# Nanobody design against a Vibrio CENP-V/GFA domain-containing protein

The target is a CENP-V/GFA domain-containing protein from Vibrio, or possibly one domain of it.

Target sequence: MANTGKCLCGNVSLTVESVTGEVLACHCQSCRRWASGAFMPFNAGESIALDGVDSIKIHQSSDHGERAFCSNCGSSLYFFYKPDSTYMVSTGLFEDTSSFSLTKQIFTEEKPSFYELS

Starting nanobody (VHH), with residues numbered sequentially along each chain: EVQLVESGGGLVQPGGSLRLSCAASGRISDNFLGGWYRQAPGKGRELVAGIILSNGLKGYADSVKGRFTISRDNAKNTLYLQMNSLRPEDTAVYYCAFKNIFVGDPDERDYSYWGQGTLVTVSS

Predicted complex (target, then binder):
């Protein structure tokens, strides 16, 4: 299903209501520590559906943000931004990426010089 | 110290409904996943339905989607499982559990609470 992604081991599946295709890259240090590169999610809005919740762990990385990941394989699932109740879902969960386009980069002042994104 | 008491199990015919309840004796932090697990004879324990207490997200096993509904009553510290359209394959001991899913508190890492279980038998 085009709206459903899976973690690396398959224990967790994540379904979104719609995929806008607009992907952002976040270069902040927290995202780089988590993803070993820019974290590149899309905005899934206020609601997502999960399968395999028994394999989900959450790290509250700041007062405003929660980072969910698979406890079996470590795959990043989403960053939840509490003030807006917004799920920023990892694009890496999805096999079909044909609708995805990198449209925004944030925290570029924190981006290390060893890489560039176009 | 939190104790969990399940209730609502029993014998029911195929197509019937049951509602399981899990009452907690004390406060459960929003850092937990509240879940219903089941174990059929000769099988491992599997997650049937879960709710992430901090944000209310719910997840269900494929075998029960559309038939079972998990819910929580915050005021009463109670977790529910509404089971509709029951099938013989749903026969199992059902356990409620709360598992800490927030990392970063080393004193409470991997902590979980489990109930004693309640038997659900679906048979004609």
């Amino acid at each position: 299903m085009a709206n459903t992604g899976k973690c690396l081991c398959g224990n967790v599946s994540l379904t979104v209501e719609s995929v806008t295709g607009e992907v952002l890259a976040c270069h902040c240090q927290s995202c780089r520590r988590w993803a070993s590169g820019a974290f590149m999610p899309f905005n899934a809005g206020e609601s997502i559906a999960l399968d395999g919740v028994d394999s989900i762990k959450i790290h509250q990385s700041s007062d405003h943000g929660e980072r969910a990941f698979c406890s079996n394989c470590g795959s990043s699932l989403y960053f939840f931004y509490k003030p807006d109740s917004t799920y920023m879902v990892s694009t890496g969960l999805f096999e079909d990426t044909s609708s995805f386009s990198l449209t925004k980069q944030i925290f570029t002042e924190e981006k290390p010089s060893f890489y560039e994104l176009s | 110290e939190v104790q969990l008491v399940e209730s609502g199990g029993g014998l029911v015919q195929p197509g019937g409904s049951l509602r399981l309840s899990c009452a907690a004796s004390g406060r459960i932090s929003d850092n937990f996943l509240g879940g219903w697990y089941r174990q059929a004879p000769g099988k491992g324990r599997e997650l049937v339905a879960g709710i992430i207490l901090s944000n209310g997200l719910k997840g269900y096993a494929d075998s029960v989607k559309g038939r079972f509904t998990i819910s929580r009553d915050n005021a009463k510290n109670t977790l529910y499982l509404q089971m509709n359209s029951l099938r013989p394959e749903d026969t199992a001991v059902y356990y409620c559990a709360f598992k800490n899913i927030f990392v970063g508190d080393p004193d409470e890492r991997d902590y979980s609470y489990w109930g004693q279980g309640t038997l659900v038998t679906v048979s004609s």

Every structure and every effect on binding described here is a computed prediction, not a measurement.

## CDR3 and positions in CDR1 and CDR2

One would expect the I101Y/V103P variant to bind the target more weakly than the starting design, which is the running best at this point. Both edits lie in the binder's CDR3, where one swaps a branched aliphatic side chain for an aromatic ring and the other stiffens the backbone. Neither design settles into a reliable position on the target, so there are no contacts to explain the drop.

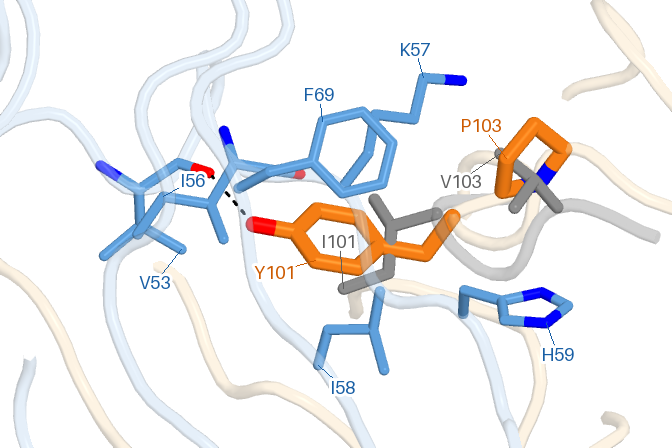
The I101Y/V103P edits near target residues Ile56, Lys57, Ile58 and His59, with old side chains in gray, new ones in orange and the target's residues in blue. Here and below, any dashes link polar atoms that lie close in one sampled model; only those that persist from model to model count as bonds in the text.

Here is the call for F102I: predicted binding is down. This CDR3 position stays hydrophobic but trades a flat ring for a smaller, branched group. The placement of the binder remains uncertain, so the loss cannot be traced to a particular contact.

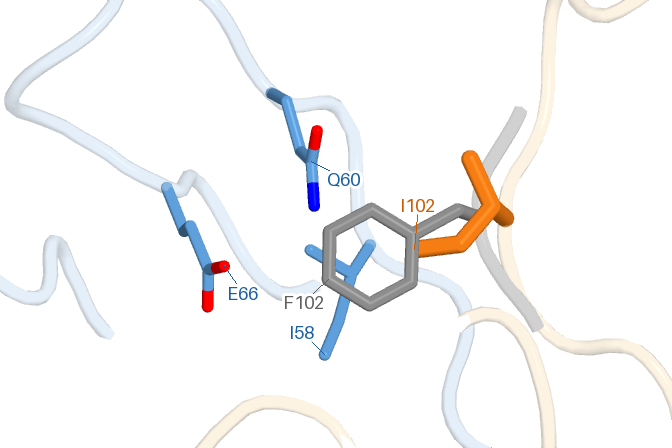
The F102I edit with target residues Ile58, Gln60 and Glu66.

Assessed on its own, V103P is predicted to underperform the running best. Proline removes the backbone NH and restricts the shapes that CDR3 can take, and either could be the cost, though there is still no dependable binding geometry to check. The proline is therefore unfavorable even without I101Y.

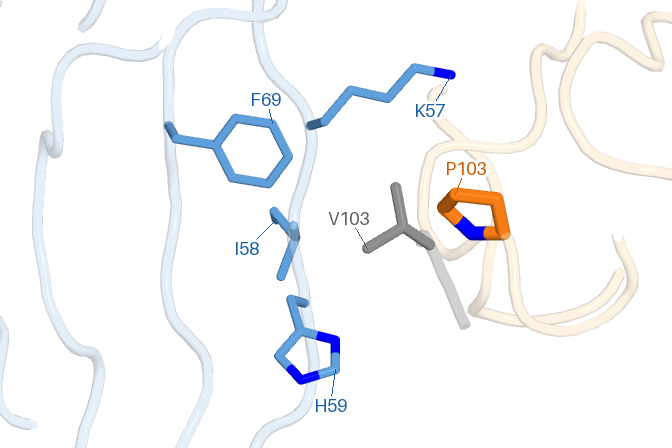
The V103P edit with target residues Lys57, Ile58, His59 and Phe69.

If we introduce F102S, what we expect to see is steady binding, and the starting design stays the running best. The complex is poorly defined with either residue. Since a small polar serine is tolerated where isoleucine is not, hydrophobicity alone does not seem to govern binder position 102 at this stage.

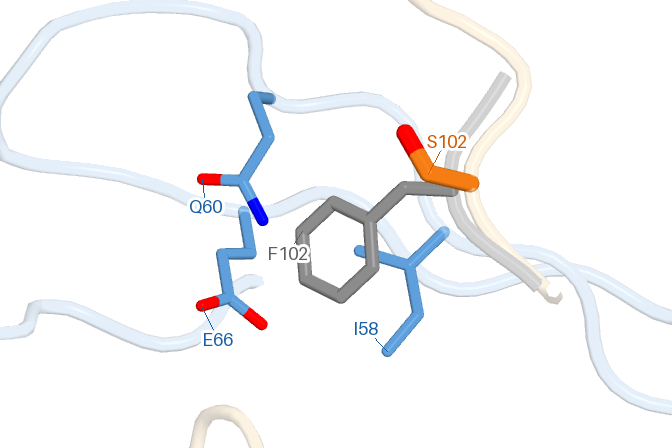
The F102S edit with target residues Ile58, Gln60 and Glu66.

Binding to the target after L33D/G50E is predicted to be reduced. The edits put one carboxylate in CDR1 in place of a leucine and another in CDR2 where there was no side chain. With no trustworthy placement before or after, the contacts offer no explanation, and neither edit can be singled out.

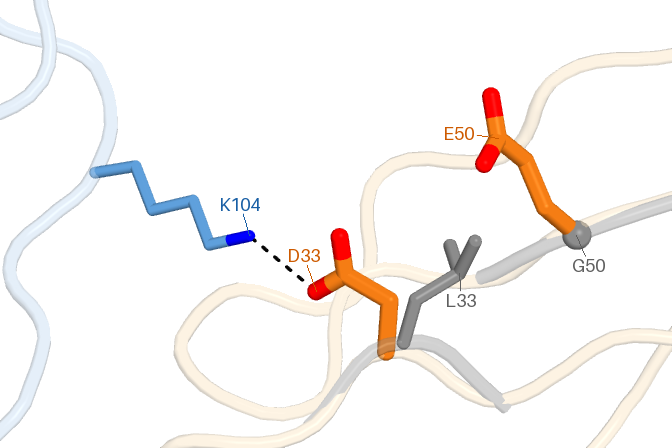
The L33D/G50E edits with target residue Lys104, shown with the old binder laid onto the new pose.

One would expect the N100D/D110Y variant, compared with the running best, to bind more weakly. Together the edits move a negative charge from late in CDR3 to near its beginning and add an aromatic ring. The binder again finds no settled position, which leaves the cause open.

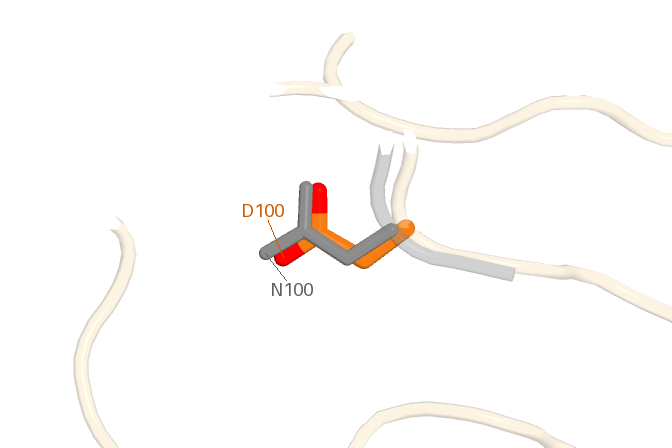
The N100D edit, with no target residue close enough to be drawn.

Here is the call for G104D: predicted binding is sharply up, and this variant becomes the running best. The binder now has a well-defined place on the target. Its new Asp104, in CDR3, hydrogen bonds to target His59, rests against that residue, and makes another hydrogen bond to the backbone of target Gln60.

Both partners lie on a target strand. A short carboxylate is well suited to accepting hydrogen bonds from a histidine and a backbone NH, so it plausibly anchors CDR3 there. Replacing a flexible glycine may also help the loop hold its shape.

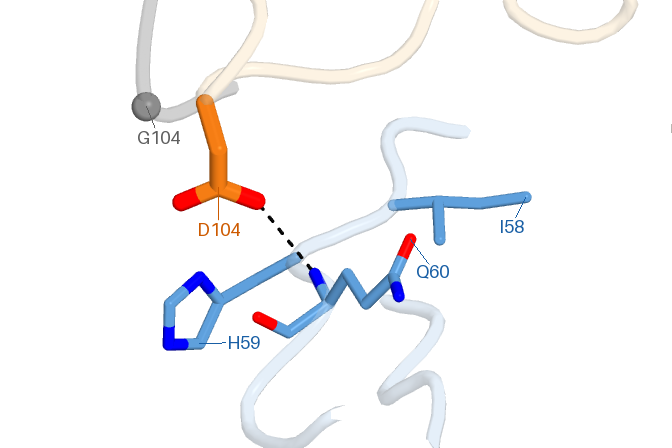
The G104D edit with target residues Ile58, His59 and Gln60.

## The CDR loops around target Glu66

Assessed against the new running best, N55K is predicted to outperform it and is carried forward. In CDR2, the binder's Asn55 hydrogen bonds to target Tyr87. Lysine gives up that bond, forms a salt bridge with target Glu66 and lies against target Phe80. Elsewhere, binder Asp104 picks up packing against target Gln60.

The likely advantage is that lysine suits both neighbors, offering a hydrocarbon stem to the aromatic ring and a positive tip to the carboxylate.

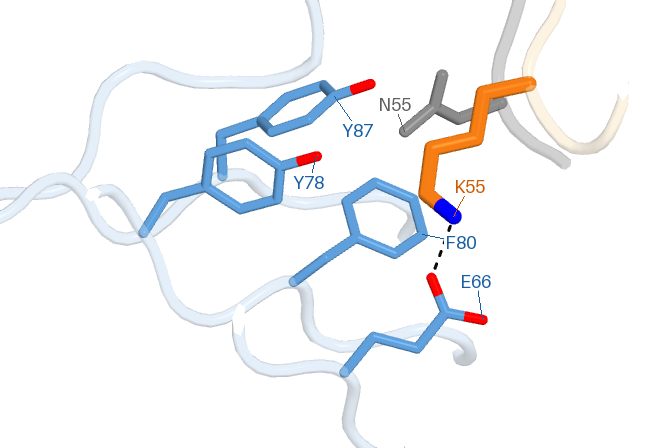
The N55K edit with target residues Glu66, Tyr78, Phe80 and Tyr87.

If we introduce L33F/F102Q, the prediction is looser binding. In CDR1, Phe33 keeps the leucine's contact with target Val53 and extends to target Asp54, while the binder's framework Leu47 gains a contact with target Gly52. In CDR3, Phe102 sits against target Ile58 and Glu66, whereas Gln102 only grazes Ile58, His59 and Gln60. Binder Asp104 also loses its packing on Gln60.

The added contacts near CDR1 may not make up for a looser fit along CDR3. The edits come together, however, and the earlier tolerance of serine at position 102, before the binder had a defined placement, is a reason not to blame the missing ring outright.

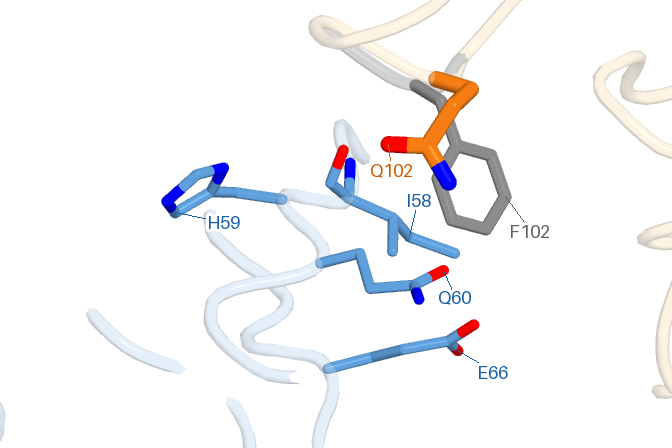
The F102Q edit with target residues Ile58, His59, Gln60 and Glu66.

## The flanks of CDR3 and CDR1

Binding to the target after E108G is predicted to be greatly reduced. Neither Glu108 nor its replacement makes a lasting contact with the target, so the contacts do not account for this result. The glutamate may help organize CDR3 from within, or glycine may leave the loop too mobile.

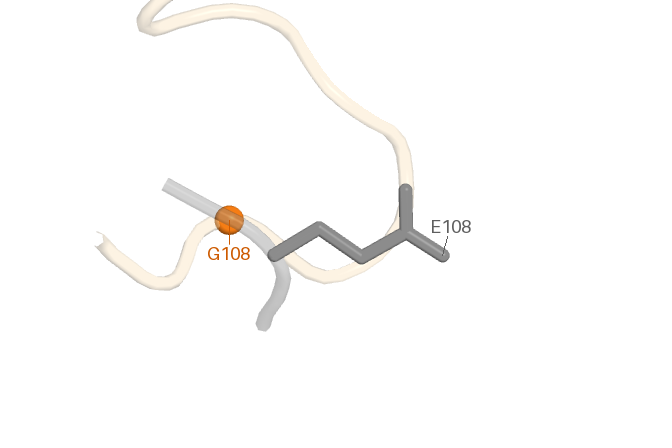
The E108G edit, with no target residue close enough to be drawn.

One would expect the R109G variant to bind more weakly than the running best. This CDR3 position also has no stable contact with the target, with either residue, but the effects show up at a distance. Target Asp54 loses both its hydrogen bond from binder Tyr37 and its salt bridge with binder Lys99, gaining only packing from binder Leu33. This suggests that Arg109 supports the arrangement that presents polar partners to Asp54.

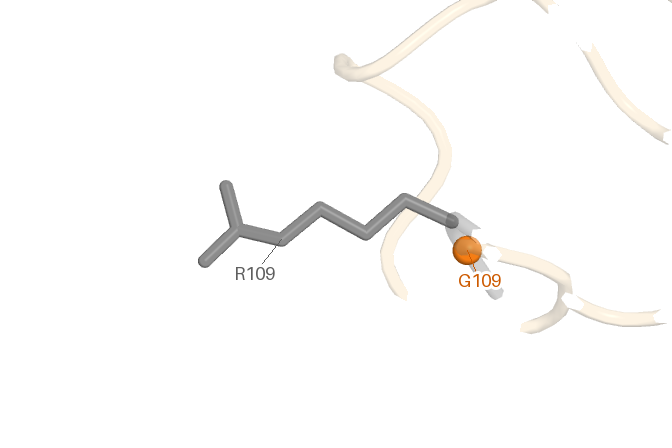
The R109G edit, with no target residue close enough to be drawn.

Here is the call for K99V: predicted binding is far down. Lys99, at the base of CDR3, forms the salt bridge with Asp54 in a target loop. Valine has neither the reach nor the charge to replace it, and the binder no longer has a reliable position on the target. Because this is a single edit, it is good evidence that the lysine matters, most likely through that charge pair.

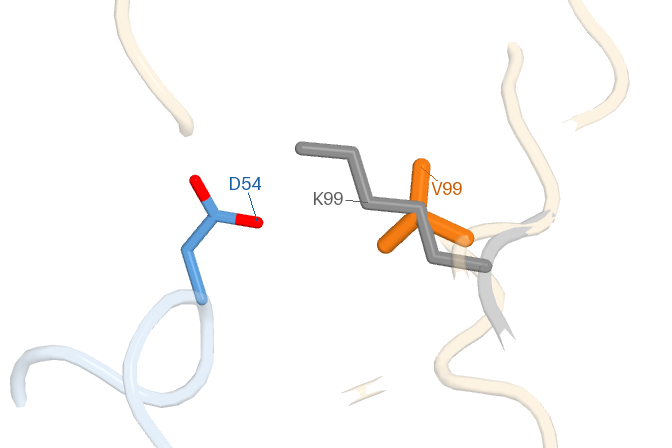
The K99V edit with target residue Asp54, shown with the variant laid onto the earlier design's pose.

Assessed together, L33R/N100T are predicted to fall far short of the running best. Before the edits, binder Leu33 rests on target Val53, and the backbone of binder Asn100 hydrogen bonds to target Lys57. Afterwards the complex is too uncertain to assign contacts. A charged arginine may be a poor partner for valine, and a branched threonine may disturb the CDR3 backbone, but the two effects cannot be separated.

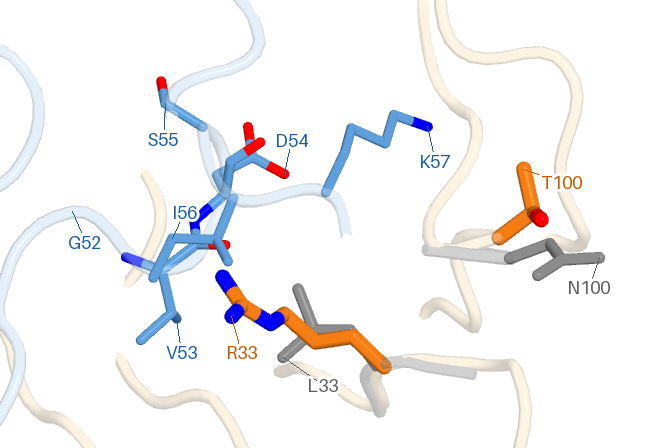
The L33R/N100T edits with target residues including Val53, Asp54 and Lys57, shown with the variant laid onto the earlier design's pose.

## CDR2 and the target surface around Tyr87

If we introduce N31R/K55G, the prediction is much tighter binding, and the variant becomes the running best. Position 31 in CDR1 makes no persistent target contact as either asparagine or arginine. At position 55, the lysine's salt bridge to target Glu66 and its packing on Phe80 disappear, and the glycine backbone hydrogen bonds to target Tyr87.

The rest of CDR2 becomes more engaged. Binder Ser54 takes over as the partner of Glu66 through a hydrogen bond, Ile52 meets target Ile56, and Leu57 adds a contact with target Ser47. The backbone bond from binder Asn100 to target Lys57 is lost.

One reading is that glycine lets the whole loop seat more closely, which is worth more than the lysine's own contacts. A contribution from Arg31 cannot be excluded.

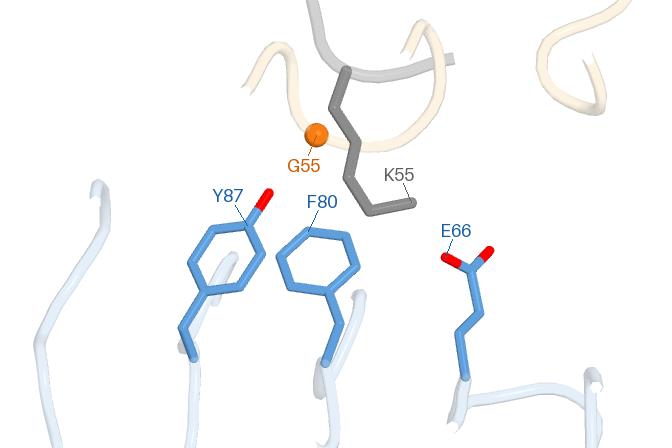
The K55G edit with target residues Glu66, Phe80 and Tyr87.

Binding to the target after L57F/D104E is predicted to be much reduced. In CDR2, Leu57 nestles among target Ser47, Ile48, Leu50, Tyr78 and Tyr87, and phenylalanine loses touch with Ser47 and Tyr78. Three hydrogen bonds also go: binder Ser54 to target Glu66, the Gly55 backbone to target Tyr87, and the backbone pairing of binder Lys58 with target Leu50.

In CDR3, Glu104 keeps the aspartate's contacts with target His59 and Gln60. The pattern points to a rigid ring that fits the leucine's site badly and displaces CDR2, although neither edit is tested alone.

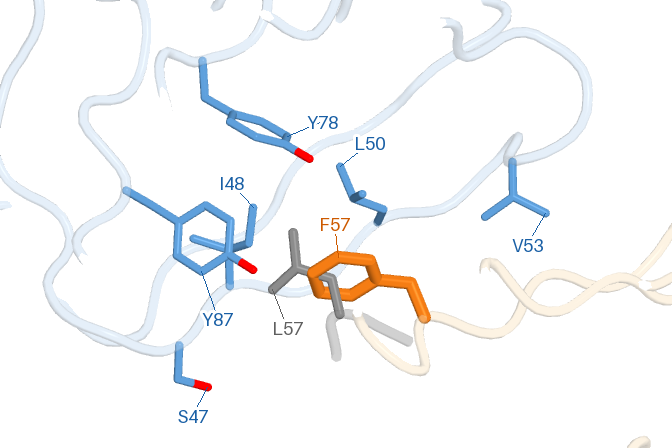
The L57F edit with target residues Ser47, Ile48, Leu50, Val53, Tyr78 and Tyr87.

One would expect the G50Y/S54N variant to bind far more weakly than the running best. Locally, both CDR2 edits look reasonable. Gly50 only brushes target Val53, whereas Tyr50 packs against it and hydrogen bonds to the backbone of target Leu50. Asn54 keeps the serine's hydrogen bond to target Glu66, and binder Asn100 regains its backbone bond to target Lys57.

However, binder Leu47 comes away from target Asp54, Ile52 from target Ile56, and Gly55 from target Tyr87. The extra bulk, from either edit or both, may prop the surfaces apart.

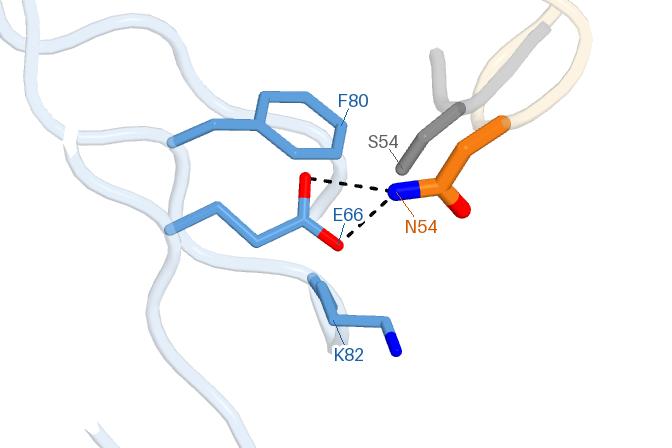
The S54N edit with target residues Glu66, Phe80 and Lys82.

Here is the call for I52L/G56R: predicted binding is steeply down. Binder Ile52 packs against target Ile56, but leucine only skims target Ile58. Gly56 has just a glancing contact with target Tyr87, while Arg56 forms a salt bridge with Glu66, lies on Phe80 and hydrogen bonds to Tyr87 through its own backbone.

These gains come with the loss of the binder's Ser54 and Gly55 hydrogen bonds and of the contact between binder Leu57 and target Ser47. The arginine resembles the earlier Lys55 in its contacts, and may likewise keep CDR2 from seating closely. The altered shape at position 52 could also be responsible.

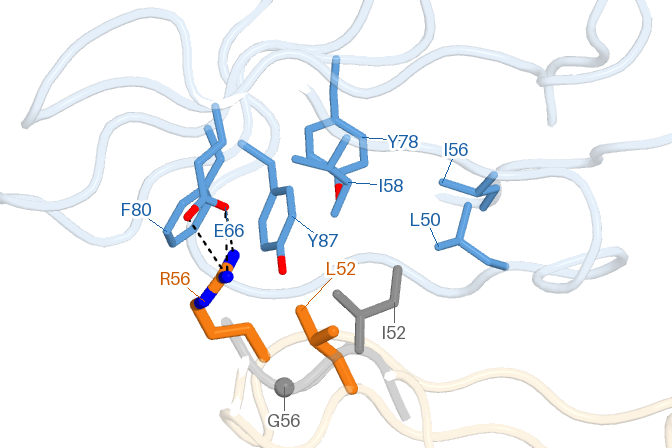
The G56R and I52L edits with target residues including Ile56, Ile58, Glu66, Phe80 and Tyr87.

Assessed alone, G55N is predicted to perform far below the running best. It restores the starting residue while keeping Arg31. The backbone hydrogen bond to target Tyr87 gives way to faint contacts with Tyr78 and Tyr87. The contacts of binder Ile52 with target Ile56, Ser54 with Glu66, and Leu57 with Ser47 all vanish.

These are the same contacts that appeared with N31R/K55G, which ties them to the glycine. A side chain at position 55 seems to hinder the loop's fit, with lysine recovering some of the cost through interactions that asparagine does not make.

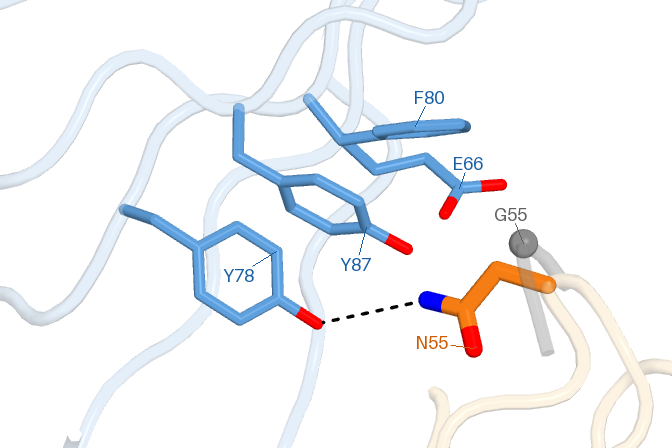
The G55N edit with target residues Glu66, Tyr78, Phe80 and Tyr87.

## The whole interface

The best design overall carries N31R/N55G/G104D. It is predicted to bind far better than the starting design, and its modelled interface is well defined.

Final sequence: EVQLVESGGGLVQPGGSLRLSCAASGRISDRFLGGWYRQAPGKGRELVAGIILSGGLKGYADSVKGRFTISRDNAKNTLYLQMNSLRPEDTAVYYCAFKNIFVDDPDERDYSYWGQGTLVTVSS

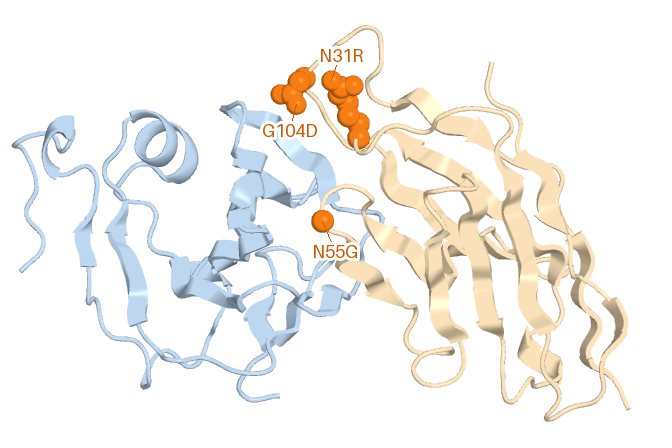
The final complex, with the target in pale blue, the binder in pale orange and the side chains that differ from the start as orange spheres.

Along the target strand from Lys57 to Gln60, the predictions favor a CDR3 that combines backbone pairing with a polar anchor. Binder Ile101 and Val103 both form backbone hydrogen bonds with target Ile58, which offers a reason to avoid proline at 103. Phe102 covers target Ile58, Gln60 and Glu66, and Asp110 pairs with target Lys57. The clearest gain comes from a carboxylate at binder position 104, facing target His59 and the Gln60 backbone.

At the target loop bearing Val53 and Asp54, they favor a long positive side chain at binder position 99. Framework Tyr37 and Leu47 also meet Asp54, and Leu33 gives Val53 a hydrophobic partner. Nearby, binder Lys65 forms a salt bridge with target Asp51, while binder Asp62 sits close to that same negative charge, a possible repulsion that no variant tests.

Around target Glu66 and Tyr87, they favor a compact CDR2, with glycine at 55, serine at 54 bonding to Glu66, and the Lys58 backbone paired with target Leu50. Aliphatic side chains supply the packing, with Ile52 on target Ile56 and Leu57 among target Ile48, Leu50, Tyr78 and Tyr87. Paired edits that add bulk at binder positions 50, 54, 56 or 57 fare poorly, even when they create attractive contacts of their own.

The predictions argue against trading the fit of a whole loop for one new salt bridge or hydrogen bond. They also disfavor glycine in place of binder Glu108 or Arg109, which matter despite having no steady contact with the target.